Engineer: The site has one tryptophan, the only one in the whole target, with arginines and glutamates around it and greasy leucines further along. The target is a bacterial Clp R domain-containing protein, and the binder is an antibody Fv. Here are the sequences.

Target: MAEGVRLTPDGQRALREAEQLCWRMNVAIEAPEHLLAGALLVLGEGGSVGLPDRARIEEALLLVHGAGAEPLREQVMPSPGARAALNHAVARLREMGGSAFGARDLALGVIDSGEVNPLFYRGLGIERDELFRLIGR

Starting heavy and light chains: VH: QVQLQESGAEVMKPGASVKISCKATGYTPKYNEWEWVKQRPGHGLEWIGEIITGFSSIYYNEKFKGKATFTADTSSNTAYMQLSSLTSEDSAVYYCARDGFIFRYWGQGTTLTVSS VL: DIELTQSPATLSVTPGDSVSLSCRASQSVSSFLHWYQQKSHESPRLLIKYVDLRASGIPSRFSGSGSGTDFTLSINSVETEDFGMYFCQQLFTPTITFGGGTKLEIK

Here is the predicted structure of the unmutated complex.
């Protein structure tokens, strides 16, 4: 379904980070965890305190999804869960009266979607609700 | 097999407008993003901008604001770029490209010649 | 806008030589740097994505390295089909930019 919000520069960057993670890890299927990871990387650059660093985020992705043995040759395609999480994030922003979708909206929406494997939060070393509150400040 | 097919070469007079199309086959993109690039001899490649129909987002390189206008028809998987108020500086080859914010697939290019 | 400066502008070599092409960014682009090849009368072709990841179908004689502001494309043992233009591209900022290109030509 078409999602009628404007993607901001840092939201675009979050999606680019998620894509890079998949290519770097040789994973052809982008999961909700990759979307959240991309957003967290961008938010960490913005000076948000207490967020997991790149090494922790990559370790958490390895825990949940592993890495492919061969360089990825084809496209990166979203999983059904990733589509659902993204659609939820956009809908959540619209319901709150927003029209500009950034990295913060992506992160909060993906967390709120319930699509993230709980093992990912364990890998990040932070509980889901605490992470949500930190990003939401 | 992804293919991007651009519309044919155009010869135009100064002051006119032209609309270049780019039709994609064999690919269902994640965000339905399209990139546009200009190449003049001796000037290399210039990014004109992008349209991301999955997010109702259009980004123009500031240099091309007012010159280029992007539209898309999702039912036909076709993107369009209109160039207005043509001058000799607009004579170039124009490419479309796409795939996950990586310019992996490129059209064959549309040659635009603007002359009196 | 981030400027990408490619050097040298032209590189004349004999097939079999190994070469390095430079791309320098006016500010950090992190790992968001790609390399493209363009042969005469053809569309650009993606060679290397994200600094050092070869695109599908690209021979192993092509490799990339660097980070931040300084990036290198290396071609080990240049073949006759490798002659043409090489462009770097950054996607770190909203405005995407390309380098001016390096022409690889036969000596």
């Amino acid at each position: 379904m078409a999602e009628g919000v404007r993607l901001t520069p840092d939201g675009q960057r979050a999606l680019r980070e998620a894509e890079q993670l998949c290519w770097r890890m040789n994973v052809a299927i982008e999961a909700p965890e990759h979307l959240l990871a991309g957003a967290l990387l961008v938010l960490g650059e913005g000076g948000s305190v207490g967020l997991p660093d790149r090494a922790r985020i990559e370790e958490a992705l390895l825990l949940v999804h592993g890495a492919g043995a061969e360089p990825l040759r084809e496209q990166v395609m979203p999983s059904p869960g990733a589509r659902a999480a993204l659609n939820h994030a956009v809908a959540r922003l619209r319901e709150m009266g927003g029209s500009a979708f950034g990295a913060r909206d992506l992160a909060l929406g993906v967390i709120d979607s319930g699509e993230v494997n709980p093992l990912f939060y364990r890998g990040l070393g932070i509980e889901r609700d605490e992470l949500f509150r930190l990003i939401g400040r | 097999q992804v293919q991007l097919q651009e519309s044919g070469a155009e010869v135009m007079k100064p002051g006119a407008s032209v609309k270049i199309s780019c039709k994609a086959t064999g690919y269902t993109p994640k965000y339905n993003e399209w990139e546009w690039v200009k190449q003049r001899p001796g000037h290399g490649l210039e990014w004109i901008g992008e349209i991301i129909t999955g997010f109702s987002s259009i980004y123009y390189n500031e240099k091309f604001k007012g010159k280029a206008t992007f539209t898309a028809d999702t039912s036909s998987n076709t993107a369009y770029m209109q160039l207005s108020s043509l001058t000799s500086e607009d004579s170039a080859v124009y490419y479309c490209a796409r795939d996950g914010f990586i310019f992996r697939y490129w059209g064959q290019g549309t040659t635009l010649t603007v002359s009196s | 806008d981030i400027e990408l400066t490619q050097s040298p502008a032209t590189l004349s070599v004999t097939p079999g030589d190994s070469v390095s092409l430079s791309c320098r960014a006016s500010q950090s682009v992190s790992s968001f740097l790609h390399w493209y090849q363009q042969k005469s009368h053809e569309s650009p072709r993606l060679l290397i994505k994200y600094v050092d990841l070869r695109a599908s179908g690209i021979p192993s004689r092509f490799s990339g390295s660097g980070s931040g502001t300084d990036f290198t494309l290396s071609i080990n043992s240049v073949e006759t089909e490798d002659f043409g233009m090489y462009f770097c591209q950054q996607l770190f900022t909203p405005t995407i930019t390309f380098g001016g290109g390096t022409k690889l030509e036969i000596k």

Analyst: That tryptophan is Trp23. In the starting model, heavy-chain Ile102 and light-chain Lys49, Tyr50 and Leu53 pack on it. The heavy chain also covers Leu7, Leu15 and Leu86, while the light chain lies along Arg13, Arg16 and Arg24. Numbering runs sequentially along each chain, not by an antibody scheme. All structures and binding changes here are a computational model's predictions, not observations.

Engineer: The first mutant has three substitutions: heavy-chain p.Tyr31Ile in CDR-H1, and light-chain p.Phe92Leu and p.Ile96Trp in CDR-L3. Tyr31 packs on target Leu15 and Leu86 and hydrogen-bonds to Glu30; Phe92 packs on Arg13; Ile96 only grazes Arg16. True or false: binding changes very little?

Analyst: False; binding is predicted to improve, and this mutant becomes the baseline. Ile31 now packs on Met1 and Leu86, Leu92 stays on Arg13, and Trp96 packs on Arg16. Heavy-chain Lys30 loses its salt bridges to Glu19 and Glu30. Trp96's larger aromatic surface probably helps, but the three substitutions are not separated.

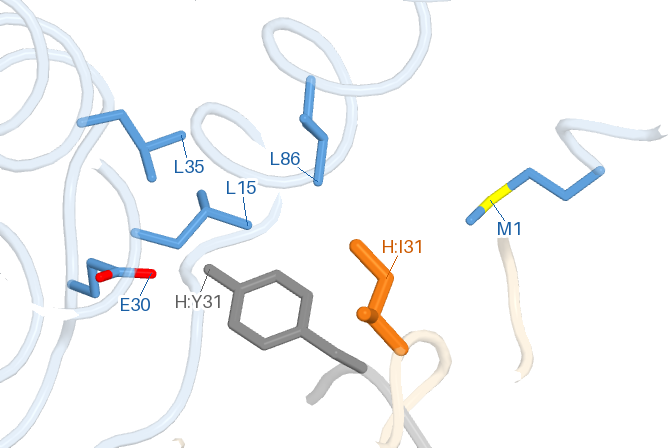
Heavy-chain p.Tyr31Ile near target Met1, Leu15, Glu30, Leu35 and Leu86, with the old side chain gray, the new one orange and target residues blue. These views use one predicted model apiece and draw its polar contacts as dashes; the discussion ignores those that don't recur across predictions.

Engineer: Next, heavy-chain p.Ile31Tyr alone puts the tyrosine back. Ile31 packs on target Met1 and Leu86. Judge this mutant: does binding drop?

Analyst: Yes, the model expects a large drop, and the baseline stays. It finds no pose it trusts, so there are no new contacts to read. The starting design carried this same tyrosine, and nothing in the contacts explains the failure.

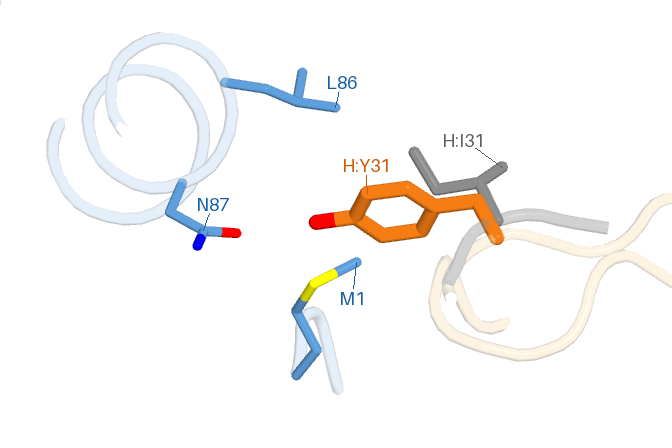
Heavy-chain p.Ile31Tyr, laid onto the earlier design's pose, near target Met1, Leu86 and Asn87.

Engineer: Now heavy-chain p.Ser56Pro in CDR-H2 with heavy-chain p.Arg104Glu in CDR-H3. Ser56's side chain hydrogen-bonds to the backbone of target Gly4, and its own backbone bonds to that of Val5. Arg104 has only slight contact with Trp23, Arg73, Glu74 and Gln75. Does the mutant bind more tightly than the baseline?

Analyst: No; predicted binding is far weaker, and the baseline stays. The binder settles in a different pose, with Pro56 against Leu86 and Val90 and its backbone bonded to Ala2, while Glu104 holds nothing steadily. Proline lacks serine's hydroxyl, which may be part of the cost, though Glu104 could share it.

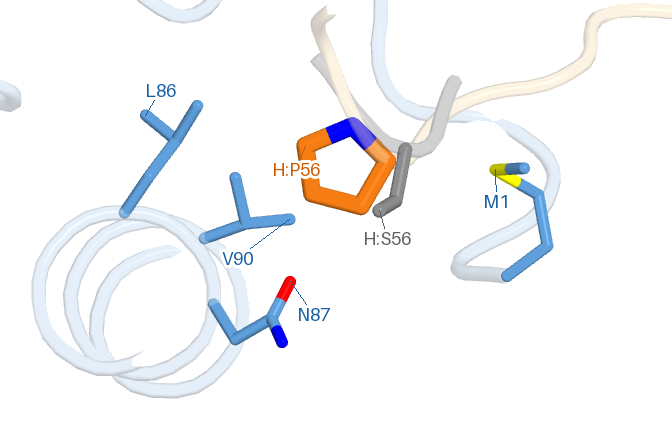
Heavy-chain p.Ser56Pro, with the old binder laid onto the new pose, near target Met1, Leu86, Asn87 and Val90.

Engineer: Light-chain p.Leu92Tyr comes alone. Leu92, in CDR-L3, packs on target Arg13. True or false: binding barely changes?

Analyst: False; binding is predicted to improve, and Tyr92 joins the baseline. It still packs on Arg13, and its backbone now hydrogen-bonds there too. A likely reason is that the larger aromatic side chain offers Arg13 more surface than leucine does.

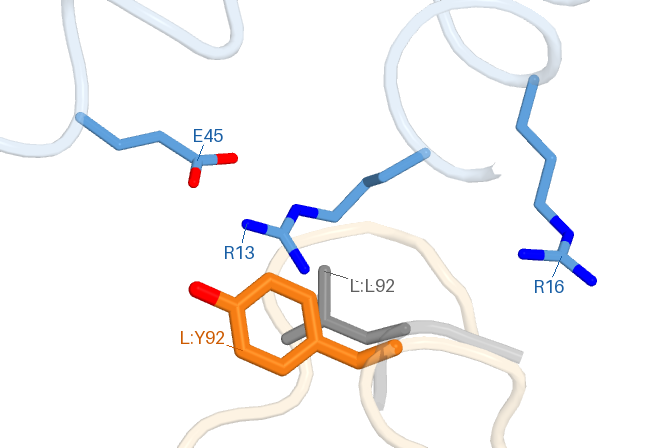
Light-chain p.Leu92Tyr near target Arg13, Arg16 and Glu45.

Engineer: Heavy-chain p.Lys30Arg, in CDR-H1, keeps the positive charge. Lys30 has a salt bridge with target Glu30 and packs on Pro78. Does binding drop?

Analyst: No, it is predicted to hold steady, so the baseline is unchanged. Arg30 keeps no steady contact, while heavy-chain Ile52 gains packing on Gln12. The modelled lysine contacts therefore seem to add little.

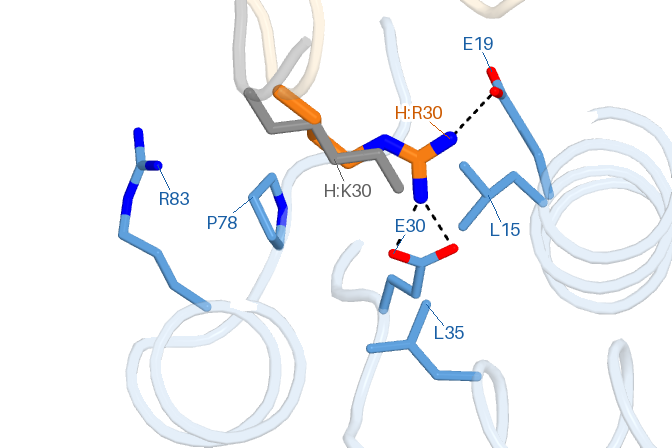
Heavy-chain p.Lys30Arg near target Leu15, Glu19, Glu30, Leu35, Pro78 and Arg83.

Engineer: This mutant combines heavy-chain p.Lys30Leu with light-chain p.Leu53Val in CDR-L2 and p.Pro94Ile in CDR-L3. Lys30 touches target Glu30 and Pro78, Leu53 packs on Arg24, and Pro94 packs on Pro9. Is it a tighter binder than the baseline?

Analyst: No; it is predicted to be far weaker, and the baseline stays. Leu30 packs on Pro78, Arg83 and Leu86, Val53 moves to Trp23, and Ile94 stays on Pro9. Leucine cannot pair with Glu30, but arginine lost that pairing without penalty, so the contacts do not account for so large a fall.

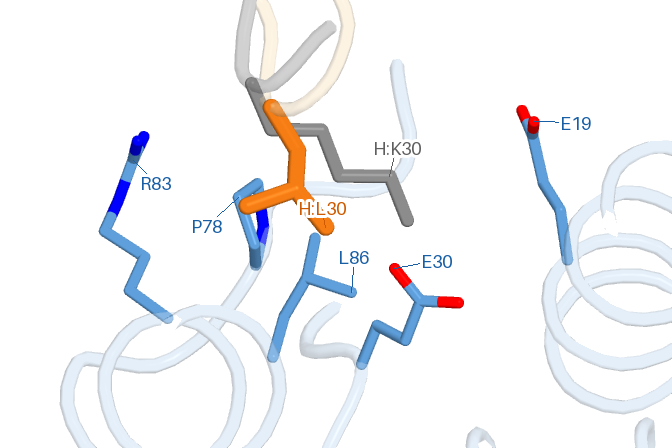
Heavy-chain p.Lys30Leu near target Glu19, Glu30, Pro78, Arg83 and Leu86.

Engineer: Take heavy-chain p.Thr28Asn in CDR-H1 and light-chain p.Tyr50Asp in CDR-L2. Thr28 has no steady contact. Tyr50's side chain hydrogen-bonds to the backbone of target Arg16 and packs on Gln20, and its backbone bonds to Arg24. True or false: little changes?

Analyst: False; binding is predicted to deteriorate sharply, and the baseline stays. Asp50 keeps Gln20 and Arg24 but loses the Arg16 bond, while Asn28's backbone bonds to Arg83. Heavy-chain Asp99 also ends up close to Glu19, a like charge. Aspartate is smaller than tyrosine and has no ring, which may explain part of the loss.

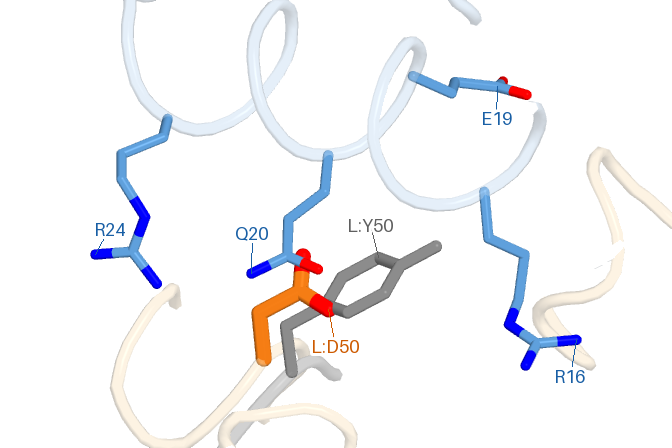
Light-chain p.Tyr50Asp near target Arg16, Glu19, Gln20 and Arg24.

Engineer: Light-chain p.Ser31Val, in CDR-L1, stands alone. Ser31 hydrogen-bonds to target Gln20. Does binding drop?

Analyst: Yes, a large drop is predicted, and the baseline stays. Val31 packs on Gln20 but cannot hydrogen-bond to it through its side chain. That mismatch with a polar partner is the likely reason. Light-chain Tyr92 also loses its backbone bond to Arg13.

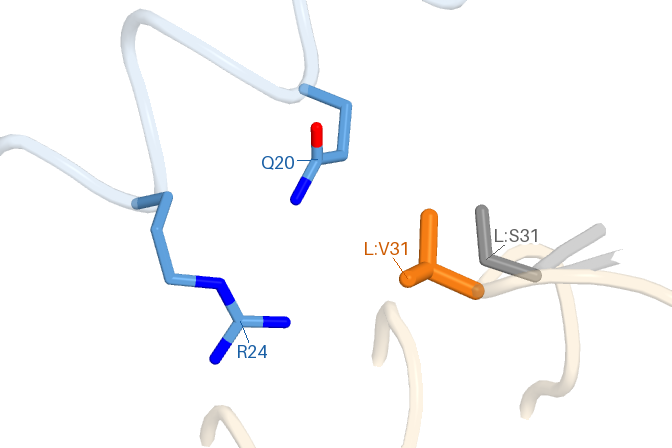
Light-chain p.Ser31Val near target Gln20 and Arg24.

Engineer: Next come heavy-chain p.Ile52Gln and p.Ser56Val in CDR-H2, plus light-chain p.Leu91Glu in CDR-L3. Ile52 brushes target Leu7 and Gln12. Ser56 still bonds to Gly4 and Val5. Leu91 packs on Arg16 and bonds to it through its backbone. Does this mutant bind more tightly?

Analyst: No; binding is predicted to be far weaker, with no dependable pose, and the baseline stays. Valine, like proline, lacks the hydroxyl that Ser56 uses, a plausible part of the loss. The other two substitutions cannot be cleared or blamed.

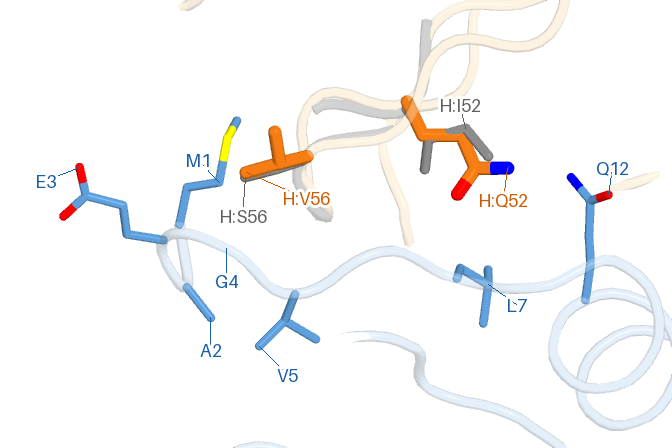
Heavy-chain p.Ser56Val and p.Ile52Gln near target Met1, Ala2, Glu3, Gly4, Val5, Leu7 and Gln12.

Engineer: Heavy-chain p.Lys30His and p.Ile31Tyr now come together. Lys30 touches target Glu30 and Pro78; Ile31 grazes Leu15 and Leu86. True or false: binding stays about the same?

Analyst: False; binding is predicted to improve, and both substitutions enter the baseline. His30 keeps Pro78 but drops the salt bridge. Tyr31 packs on Leu15 and Leu86 and hydrogen-bonds to Glu30. Tyrosine has both a ring for the leucines and a hydroxyl for the glutamate, which may be why it suits this spot. Since it failed alone earlier, the credit belongs to the pair.

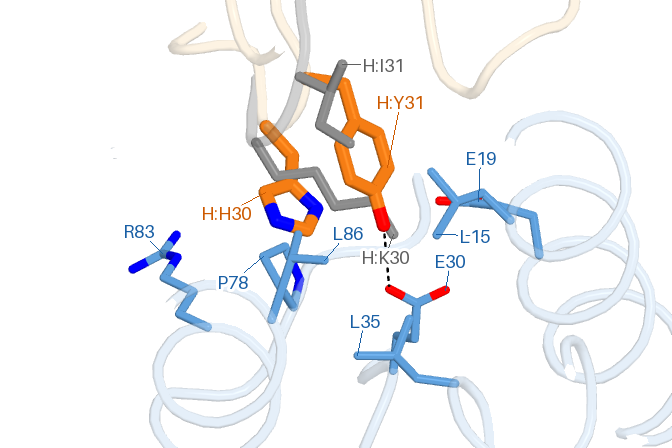
Heavy-chain p.Lys30His and p.Ile31Tyr near target Leu15, Glu19, Glu30, Leu35, Pro78, Arg83 and Leu86.

Engineer: Heavy-chain p.His30Lys returns the lysine, alongside heavy-chain p.Gly54Ser in CDR-H2 and light-chain p.Leu91Ala. His30 packs on target Pro78, Gly54 brushes Ala2 and Glu3, and Leu91 packs on Arg16. Does binding drop?

Analyst: No, the model has it holding steady, and the baseline stays. Lys30 forms salt bridges with Glu19 and Glu30, Ser54 only brushes Met1, and Ala91 swaps packing for a backbone bond to Arg16. Tyr31 loses its bond to Glu30. The new charge pairing may offset the losses.

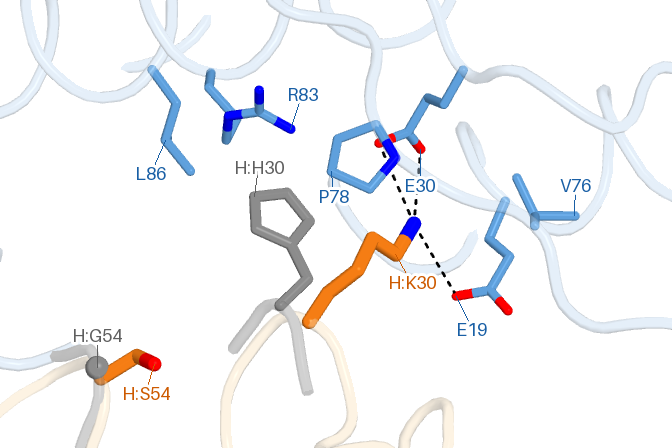
Heavy-chain p.His30Lys and p.Gly54Ser near target Glu19, Glu30, Val76, Pro78, Arg83 and Leu86.

Engineer: Now heavy-chain p.Thr28Phe and p.Glu50Lys, with light-chain p.Tyr92Glu. Thr28 grazes target Met77, Glu50 in CDR-H2 hydrogen-bonds to Gln12, and Tyr92 packs on Arg13 and bonds to it through its backbone. Is binding tighter than the baseline's?

Analyst: No; it is predicted to be far weaker, and the baseline stays. Phe28 finds no steady contact. Glu92 gains a salt bridge with Arg13 but loses the packing. Lys50 keeps Gln12 yet sits close to Arg16, and repulsion between those positive charges is a likely contributor.

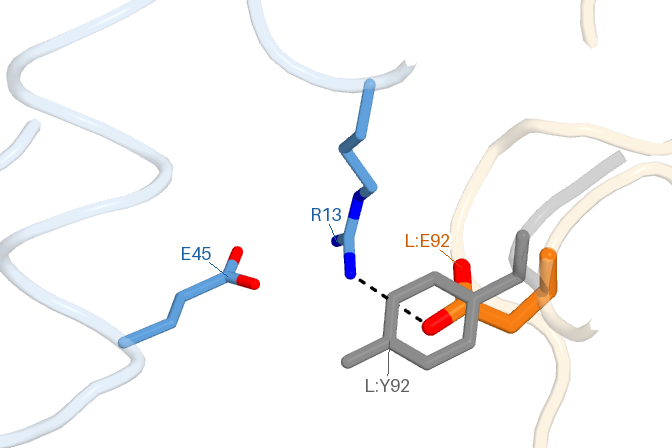
Light-chain p.Tyr92Glu near target Arg13 and Glu45.

Engineer: Heavy-chain p.Tyr59Val in CDR-H2 joins heavy-chain p.Phe101His in CDR-H3. Tyr59 packs on target Arg6, and its side chain bonds to Arg6 and to the backbone of Leu7. Phe101 packs on Leu7, Gln12, Leu15 and Arg16. True or false: very little changes?

Analyst: False; binding is predicted to deteriorate plainly, and the baseline stays. Val59 holds nothing steadily. His101 keeps Leu15 and Arg16 but loses Leu7 and Gln12. Valine has neither tyrosine's ring nor its hydroxyl, which probably matters, though the two substitutions are not separated.

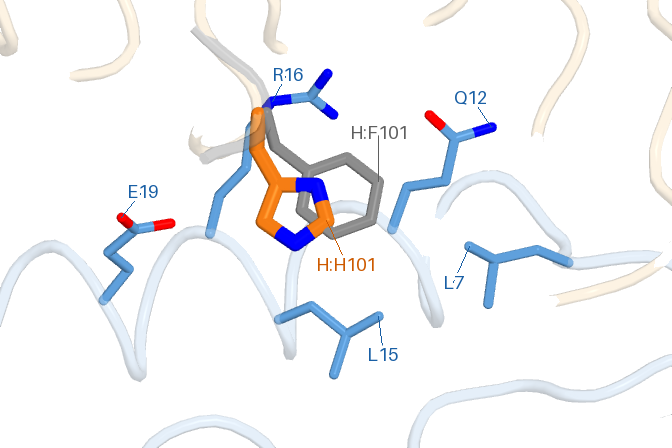
Heavy-chain p.Phe101His near target Leu7, Gln12, Leu15, Arg16 and Glu19.

Engineer: Heavy-chain p.Tyr31Phe comes with light-chain p.Tyr50Arg and p.Leu91Phe. Tyr31 touches target Leu15, Leu86 and Glu30; Tyr50 touches Arg16, Gln20 and Arg24; Leu91 packs on Arg16. Does binding drop?

Analyst: Yes, a large drop is predicted, without a reliable pose, and the baseline stays. Arg50 would bring positive charge to a place lined by Arg16 and Arg24, a plausible problem. The shares of Phe31 and Phe91 are unknown.

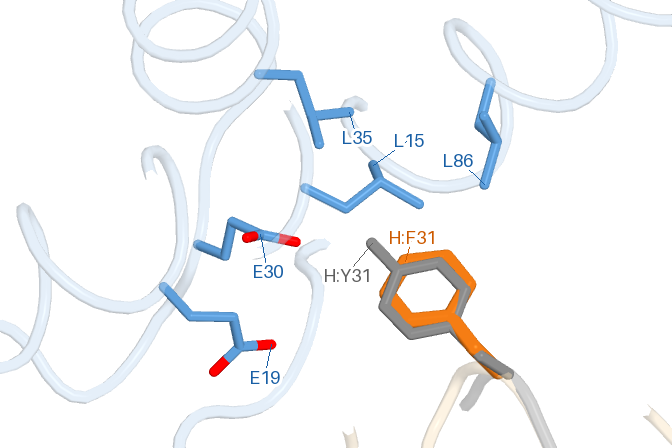
Heavy-chain p.Tyr31Phe, laid onto the earlier design's pose, near target Leu15, Glu19, Glu30, Leu35 and Leu86.

Engineer: Consider heavy-chain p.Phe55Glu in CDR-H2, heavy-chain p.Tyr105Phe in CDR-H3 and light-chain p.Tyr92Phe. Phe55 packs on target Ala2, Leu7, Leu15, Leu86 and Phe101. Tyr105 barely reaches Gln75, and Tyr92 sits on Arg13. Does this mutant bind more tightly?

Analyst: No; predicted binding is far weaker, again with no trustworthy pose, and the baseline stays. Placing a charged glutamate among those greasy residues is the likeliest fault, but the other two substitutions are not excluded.

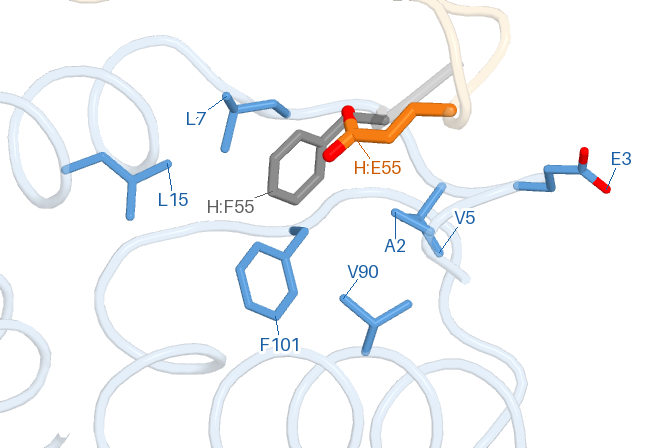
Heavy-chain p.Phe55Glu, laid onto the earlier design's pose, near target Ala2, Glu3, Val5, Leu7, Leu15, Val90 and Phe101.

Engineer: Heavy-chain p.Tyr31Lys is joined by light-chain p.Leu91Tyr and p.Pro94Leu. Tyr31 touches target Leu15, Leu86 and Glu30, Leu91 packs on Arg16, and Pro94 on Pro9. True or false: binding hardly moves?

Analyst: False; binding is predicted to deteriorate greatly, and the baseline stays. No pose is reliable enough to show new contacts. Lysine could face Glu30 but has no ring for the leucines, a possible reason that remains tangled with the light-chain changes.

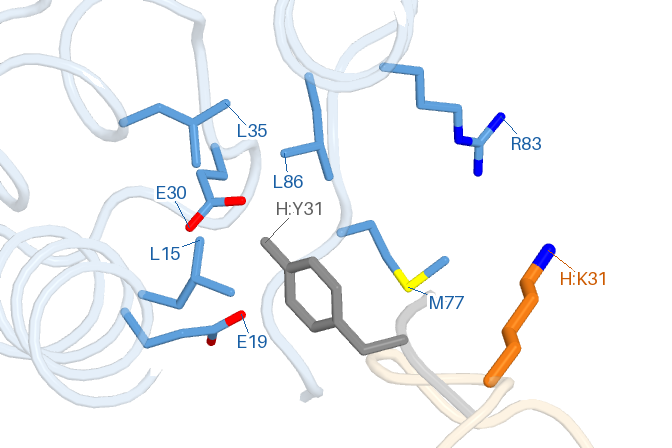
Heavy-chain p.Tyr31Lys, laid onto the earlier design's pose, near target Leu15, Glu19, Glu30, Leu35, Met77, Arg83 and Leu86.

Engineer: Heavy-chain p.His30Lys and light-chain p.Leu91Ala return, this time without the Gly54 change. His30 packs on target Pro78, and Leu91 on Arg16. Does binding drop?

Analyst: No, it is predicted to hold steady, and the baseline stays. Lys30 again pairs with Glu19 and Glu30, and Ala91 bonds to Arg16 through its backbone. Tyr31 loses Glu30, and heavy-chain Asp99 loses Gln75. Gains and losses may roughly cancel.

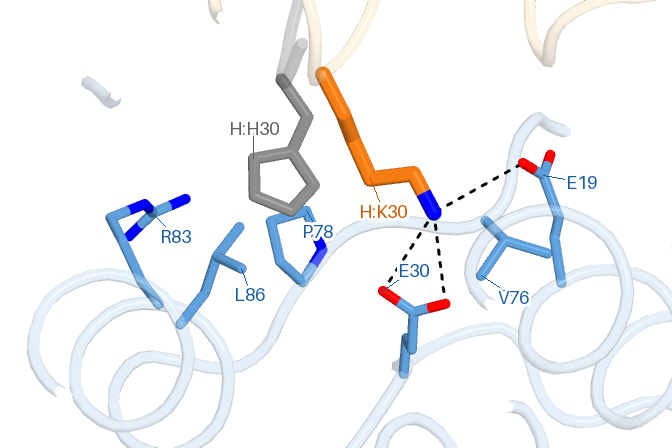
Heavy-chain p.His30Lys near target Glu19, Glu30, Val76, Pro78, Arg83 and Leu86.

Engineer: Which design ends up best?

Analyst: The mutant that brought in His30 and Tyr31 together. Against the start it carries heavy-chain p.Lys30His and light-chain p.Phe92Tyr and p.Ile96Trp; heavy-chain position 31 is tyrosine again. Its predicted binding is far better than the start's.

Final heavy and light chains: VH: QVQLQESGAEVMKPGASVKISCKATGYTPHYNEWEWVKQRPGHGLEWIGEIITGFSSIYYNEKFKGKATFTADTSSNTAYMQLSSLTSEDSAVYYCARDGFIFRYWGQGTTLTVSS VL: DIELTQSPATLSVTPGDSVSLSCRASQSVSSFLHWYQQKSHESPRLLIKYVDLRASGIPSRFSGSGSGTDFTLSINSVETEDFGMYFCQQLYTPTWTFGGGTKLEIK

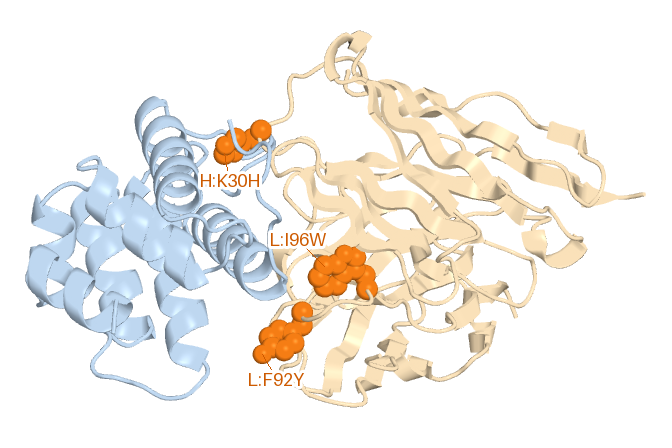
The whole final complex, with the target pale blue, the binder pale orange, and side chains that differ from the start as orange spheres.

Engineer: So what does this target want from a binder?

Analyst: The predictions favor an aromatic, uncharged heavy-chain center: Phe55 and Phe101 over Leu7 and Leu15, with Tyr59 at Arg6 and Leu7. Heavy-chain Ser56 should stay small and able to hydrogen-bond, since both replacements fell in failing mutants. Tyr31 suits Leu15, Leu86 and Glu30 in the final design, but its effect depends on the surrounding sequence.

On the light chain, the clearest lessons come from single substitutions: keep Ser31 polar for Gln20, and prefer tyrosine to leucine at position 92, over Arg13. Tyr50 looks worth keeping, and Trp96 arrived in an improving mutant, though neither was tested alone. Position 91 accepts alanine alongside Lys30; glutamate, phenylalanine and tyrosine there appeared only in failing combinations.

Heavy-chain position 30 is forgiving among lysine, arginine and histidine, so a salt bridge there is no guarantee of gain. What to avoid is charge in the greasy patch under Phe55, extra positive charge near Arg16 and Arg24, and nonpolar side chains where Ser31 and Ser56 make their hydrogen bonds. Where substitutions came together, these remain leads rather than settled rules.